The target is the ribosomal subunit interface protein of Pseudomonas, or possibly one domain of it.

Target sequence: MQVLVNSDNHIDTSSSQASGIREHVQHKLQRFEDHLTRIELHLSDENGHKGGQDKRCQIEARPKGRDPVSVSHQAETLNQAIEGAMDKLGTVLERAVARTRVH

Starting nanobody, numbered sequentially along the chain: QVQLVESGGGLVQAGGSLRLSCAASERIDNFFAMGWFRQAPGKEREFVAAIDWSGGSTDYADSVKGRFTISRDNNKNTISLQMNSLKPEDTAVYYCAAKWSNLSSLRGGKADHWGQGTQVTVSS

All structures and binding outcomes here are computer predictions, and none is a measurement.

What does N102→H do in the binder's CDR3? The starting design has no reliable placement on the target, so N102 has no known partners. The mutation is predicted to be advantageous, and this design becomes the parent, the one that further mutations build on. H102 lies against E23, H24 and H27 of a target helix. Its ring probably gives these side chains a broader surface than asparagine can, while remaining polar.

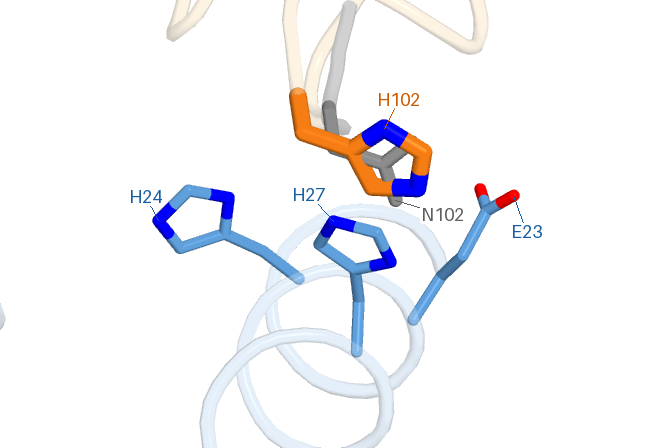
N102→H beside target E23, H24 and H27, with the old side chain gray, the new one orange and the target's residues blue. Throughout, dashed lines are the polar contacts of just the one model drawn; only those that persist from model to model count as bonds in the text.

How does the binder respond to G55→R in CDR2 together with W100→Y in CDR3? G55 has no lasting contact, while W100 rests on target S16, Q17 and G20. The pair is expected to help, and both mutations are kept. Y100 holds S16 and Q17, R55 sits near the target's similarly charged K28, and binder W53 leaves target N79, Q80 and E83. These contacts do not explain the gain, and neither mutation can be credited separately.

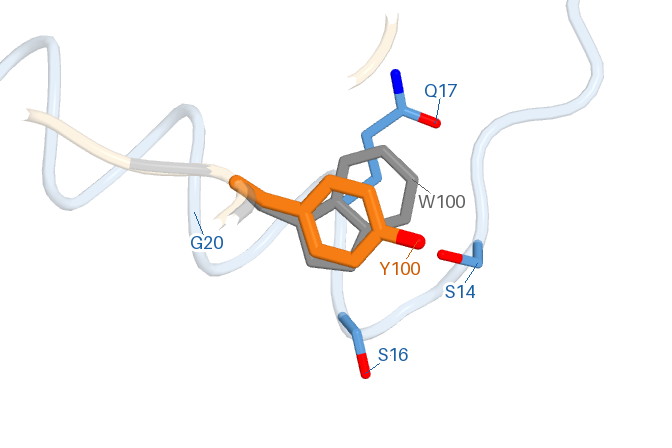
W100→Y with target S14, S16, Q17 and G20.

What about K110→R, at a CDR3 lysine with no consistent target partner? This one is predicted to be neutral, and the parent stays. R110 only grazes target E23, so exchanging one positive side chain for another seems to matter little here.

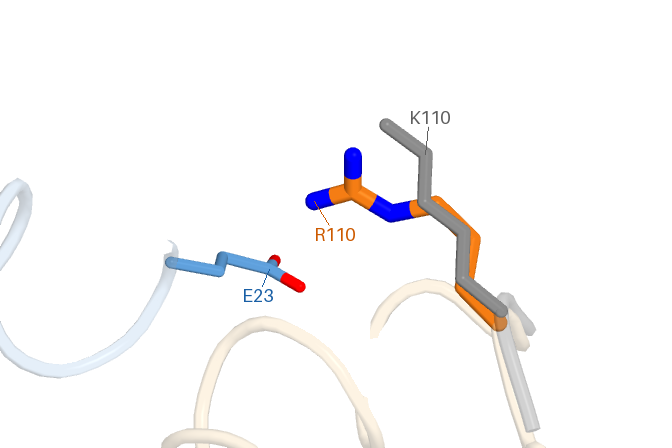
K110→R near target E23.

Now, what comes of S101→T in CDR3? The serine packs against target G20 and E23, and hydrogen-bonds to E23 and to the backbone of G20 and H24. The mutation is predicted to be severely damaging and is dropped. The binder no longer settles in a dependable position. Threonine keeps the hydroxyl but adds a methyl, which probably cannot fit so close to the helix backbone.

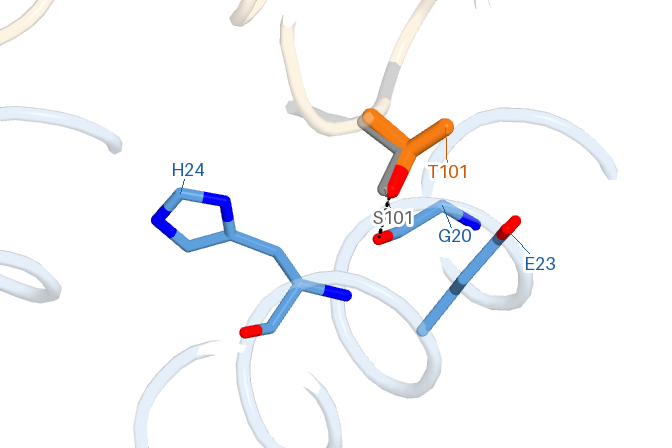
S101→T with target G20, E23 and H24.

What if S101→T comes with F31→L in CDR1? S101 sits against the target helix at G20, and F31 makes a backbone hydrogen bond to target N79. Together they are expected to reduce affinity sharply, leaving the parent in place. The binding mode is again uncertain. Since S101→T does this alone, we learn little about leucine at 31.

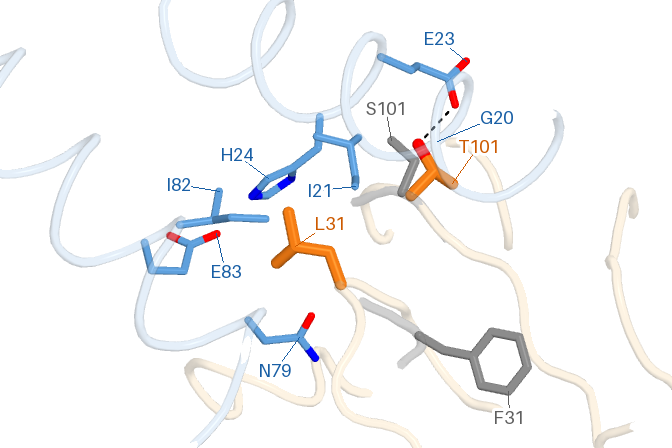
S101→T and F31→L with target G20, I21, E23, H24, N79, I82 and E83.

How does F31→H fare on its own, given the phenylalanine's backbone bond to target N79? It is predicted to be very harmful and is not kept. No convincing complex forms. Histidine has the same backbone, so that bond cannot explain the loss; the nonpolar phenyl ring may support the shape of CDR1.

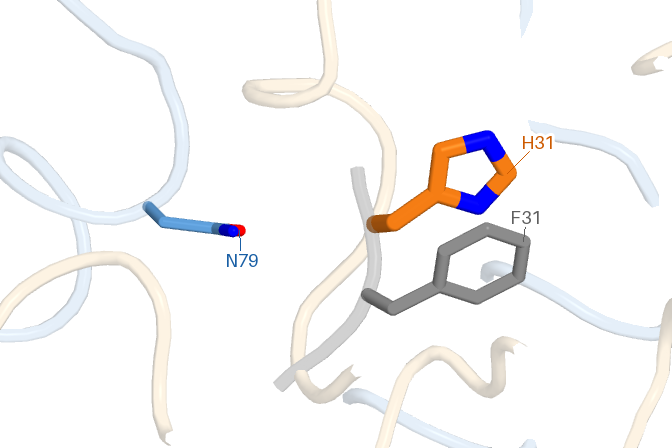
F31→H near target N79.

What happens with Y100→L and S101→N side by side? Y100 covers target S16 and Q17, and S101 hydrogen-bonds along the same helix. The prediction is strongly deleterious, so both are discarded. The binder's placement becomes unreliable. Leucine gives up the aromatic ring and asparagine may crowd the serine's site, but their effects cannot be separated.

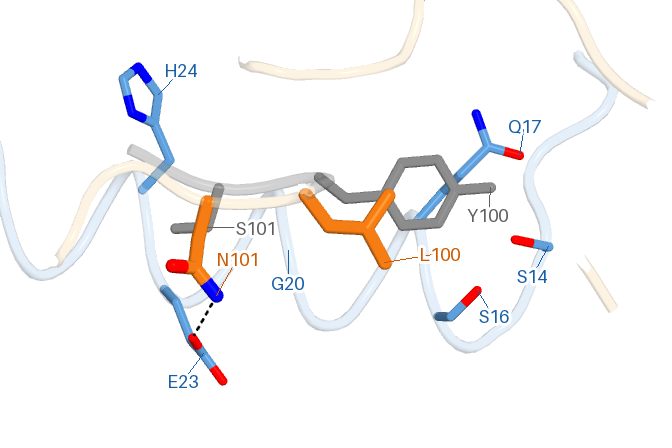
S101→N and Y100→L with target S14, S16, Q17, G20, E23 and H24.

And where do F31→Y and Y100→R lead? The old residues meet target N79 through the backbone and target S16 and Q17 by packing, respectively. This design is expected to hurt badly, and the parent stands. It has no well-defined binding mode. A hydroxyl added to a nonpolar ring, or a flexible charged chain replacing a flat ring, could each be responsible.

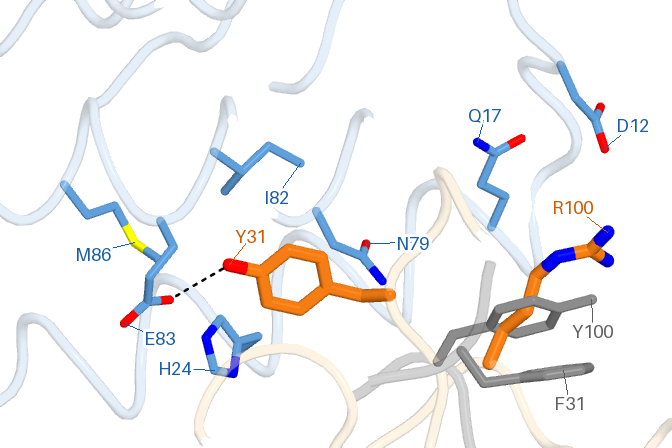
Y100→R and F31→Y with target D12, Q17, H24, N79, I82, E83 and M86.

What does S101→I make of the serine's site against target G20, E23 and H24? The mutation is predicted to be highly damaging and is set aside. The model cannot place the binder with confidence. Isoleucine is branched and lacks a hydroxyl, but threonine has one and also loses the placement, so lack of room is the likelier common cause.

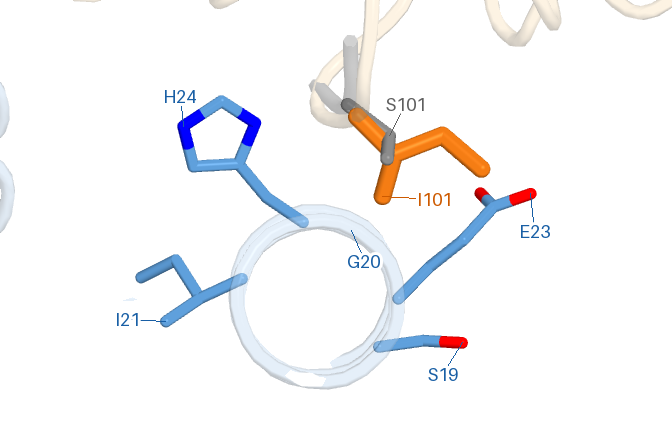
S101→I laid onto the parent's pose, with target S19, G20, I21, E23 and H24.

Over in CDR2, what follows from S54→V, where the serine touches target E83? It is expected to enhance affinity greatly, and this design is the new parent. V54 packs against N79, Q80 and E83 on a second target helix. Although these residues are polar, their carbon stems probably offer a good seat for a compact nonpolar side chain. The gain comes even though binder S101 loses its hydrogen bond to target E23.

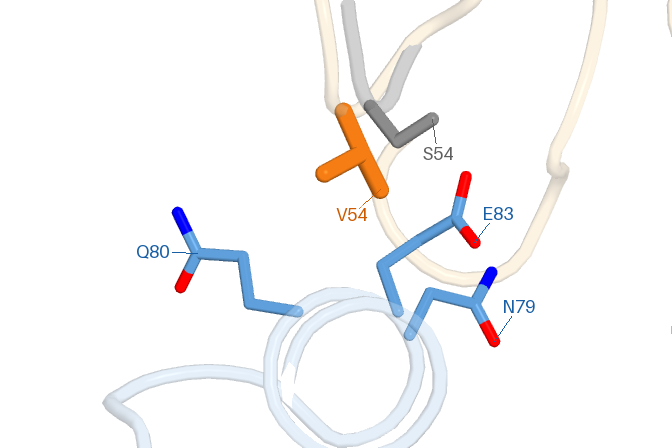
S54→V with target N79, Q80 and E83.

How does this parent take H102→L? The histidine packs on target E23, H24 and H27, with a hydrogen bond to E23 and a backbone one to H24. A strongly harmful effect is predicted, and histidine stays. The complex loses its defined arrangement. Leucine supplies bulk but no ring or polar atoms, which this polar stretch of helix appears to prefer.

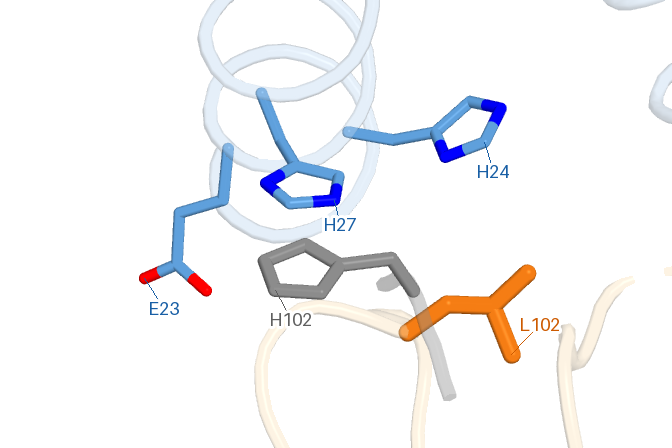
H102→L with target E23, H24 and H27.

What of Y100→L paired with S104→G, both in CDR3? Y100 lies on target S16 and Q17, while S104 only brushes target H27. The pair is expected to hurt considerably and is left behind. No trustworthy placement emerges. Losing the ring may weaken packing, and glycine may loosen the loop, but neither is tested alone.

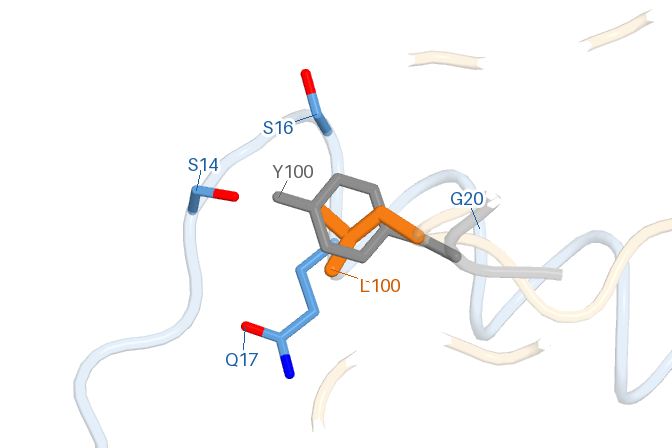
Y100→L laid onto the parent's pose, with target S14, S16, Q17 and G20.

What does Y100→W do, returning the starting residue to the spot over target S16 and Q17? It is predicted to be markedly deleterious, so tyrosine remains. W100 touches the same two residues, and the contacts alone do not account for the difference. An aromatic side chain is evidently not enough; tyrosine's smaller ring or its hydroxyl may fit better.

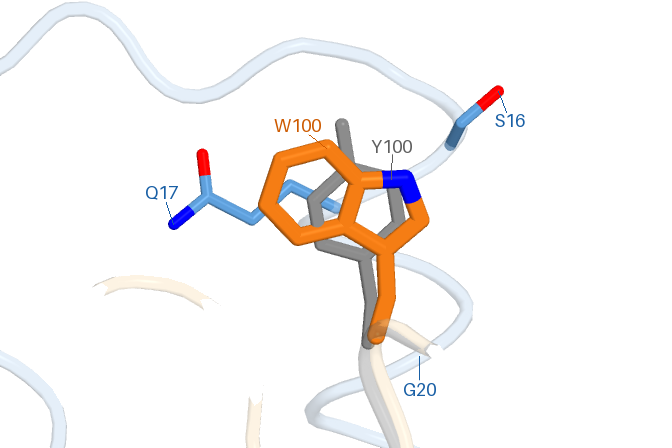
Y100→W with target S16, Q17 and G20.

What is the effect of W53→L in CDR2 with K99→R in CDR3? W53 has no persistent target contact in this parent, and K99 forms a salt bridge with target E23. The combination is predicted to be beneficial, and both mutations pass into the new parent. L53 also stays off the target, and R99 keeps the bridge. Binder K110 gains its own salt bridge to E23, while binder S105 loses a hydrogen bond to it. Better charge pairing around E23 may be the reason, though either mutation could bring the gain.

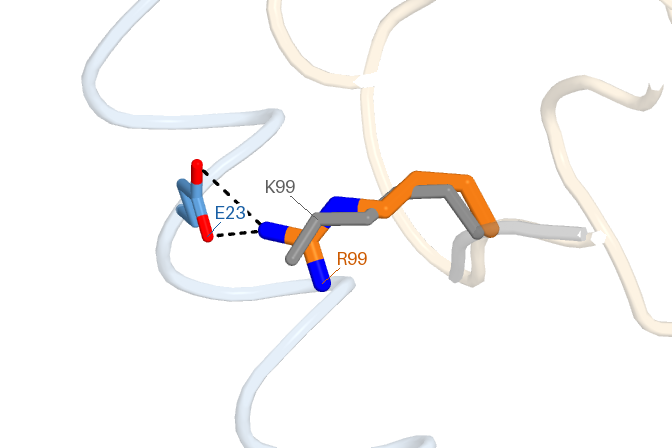
K99→R with target E23.

How do F31→E and Y100→L work out together? F31 still bonds through its backbone to target N79, and Y100 still rests on target S16 and Q17. They are expected to reduce affinity substantially, and neither is adopted. The new residues keep those contacts, but binder N30 loses its backbone bond to N79 and binder R55 stops packing on target E83. Removing the two rings may shift how the loops sit, with each mutation's share unknown.

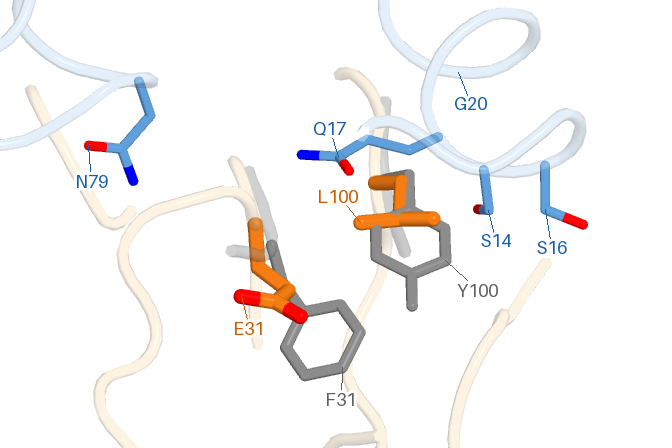
Y100→L and F31→E with target S14, S16, Q17, G20 and N79.

What results from D52→N in CDR2 plus H102→L? D52 has no regular target partner, whereas H102 packs on target E23, H24 and H27 and makes a backbone bond to H24. This design is predicted to be harmful, and the parent is unchanged. N52 makes no steady contact either. L102 keeps H24 and H27 but loses E23 and the backbone bond, and binder F32 comes off target I82. Leucine is the likelier cause, given its earlier result alone.

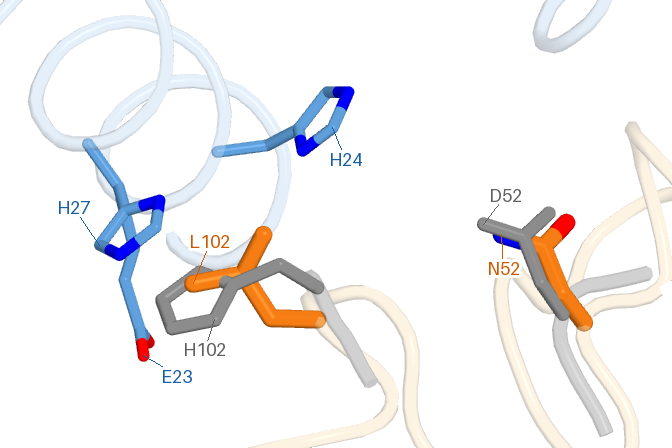
H102→L and D52→N with target E23, H24 and H27.

What happens under R55→Y and K110→P? R55, though near target K28, now packs on target E83 and forms salt bridges with E83 and D87; K110 bridges to target E23. The two are expected to hurt and are not carried forward. Y55 packs on E83 and hydrogen-bonds to D87, P110 has no stable contact, and binder F32 gains packing on E83. These contacts probably cannot repay the lost salt bridges, and proline may also strain CDR3.

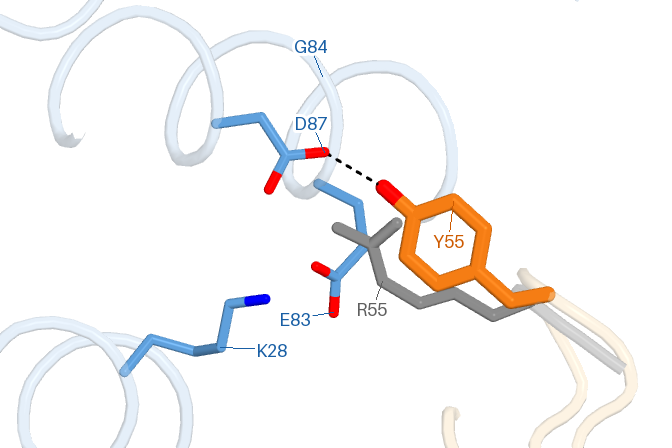
R55→Y with target K28, E83, G84 and D87.

How about R55→K with Y100→I? The arginine pairs with target E83 and D87, and the tyrosine lies over target S16 and Q17. The outcome is predicted to be heavily damaging, so the parent is retained. The binder has no dependable position. Lysine keeps the charge but may span two acids less well, while isoleucine removes the ring; either could be the cause.

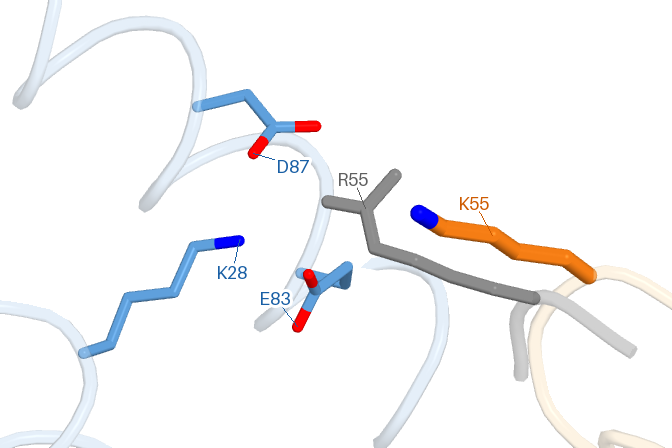
R55→K with target K28, E83 and D87.

The best design overall carries W53→L, S54→V, G55→R, K99→R, W100→Y and N102→H. It has a confidently modelled interface and is predicted to bind far better than the start.

Its sequence: QVQLVESGGGLVQAGGSLRLSCAASERIDNFFAMGWFRQAPGKEREFVAAIDLVRGSTDYADSVKGRFTISRDNNKNTISLQMNSLKPEDTAVYYCAARYSHLSSLRGGKADHWGQGTQVTVSS

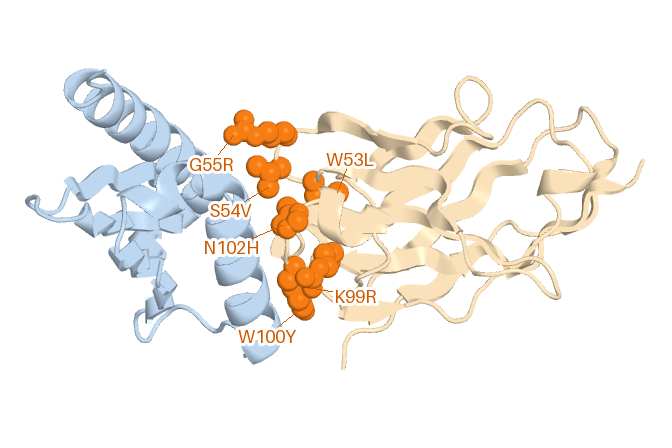
The whole final complex, with the target pale blue, the binder pale orange and the side chains that differ from the start as orange spheres.

So what does this target want from a binder? On the helix from target S16 to H27, the predictions favor tyrosine at binder 100, a small serine at 101 against the backbone, and histidine's polar ring at 102. They also favor positive side chains at 99 and 110 around target E23, with arginine offering no evident advantage over lysine at 110.

On the helix bearing target N79 to D87, they favor a compact nonpolar valine at binder 54, and the best design places R55 against the acids E83 and D87. Binder D29, N30 and F31 hold target N79 through backbone hydrogen bonds, while F32 links the helices by packing on H24, N79 and I82.

The predictions argue against larger residues at 101, tryptophan at 100, leucine at 102 and histidine at 31. Other replacements of F31 or Y100, and giving up the charges at 55 and 110, also look unfavorable, though they are seen only in combinations.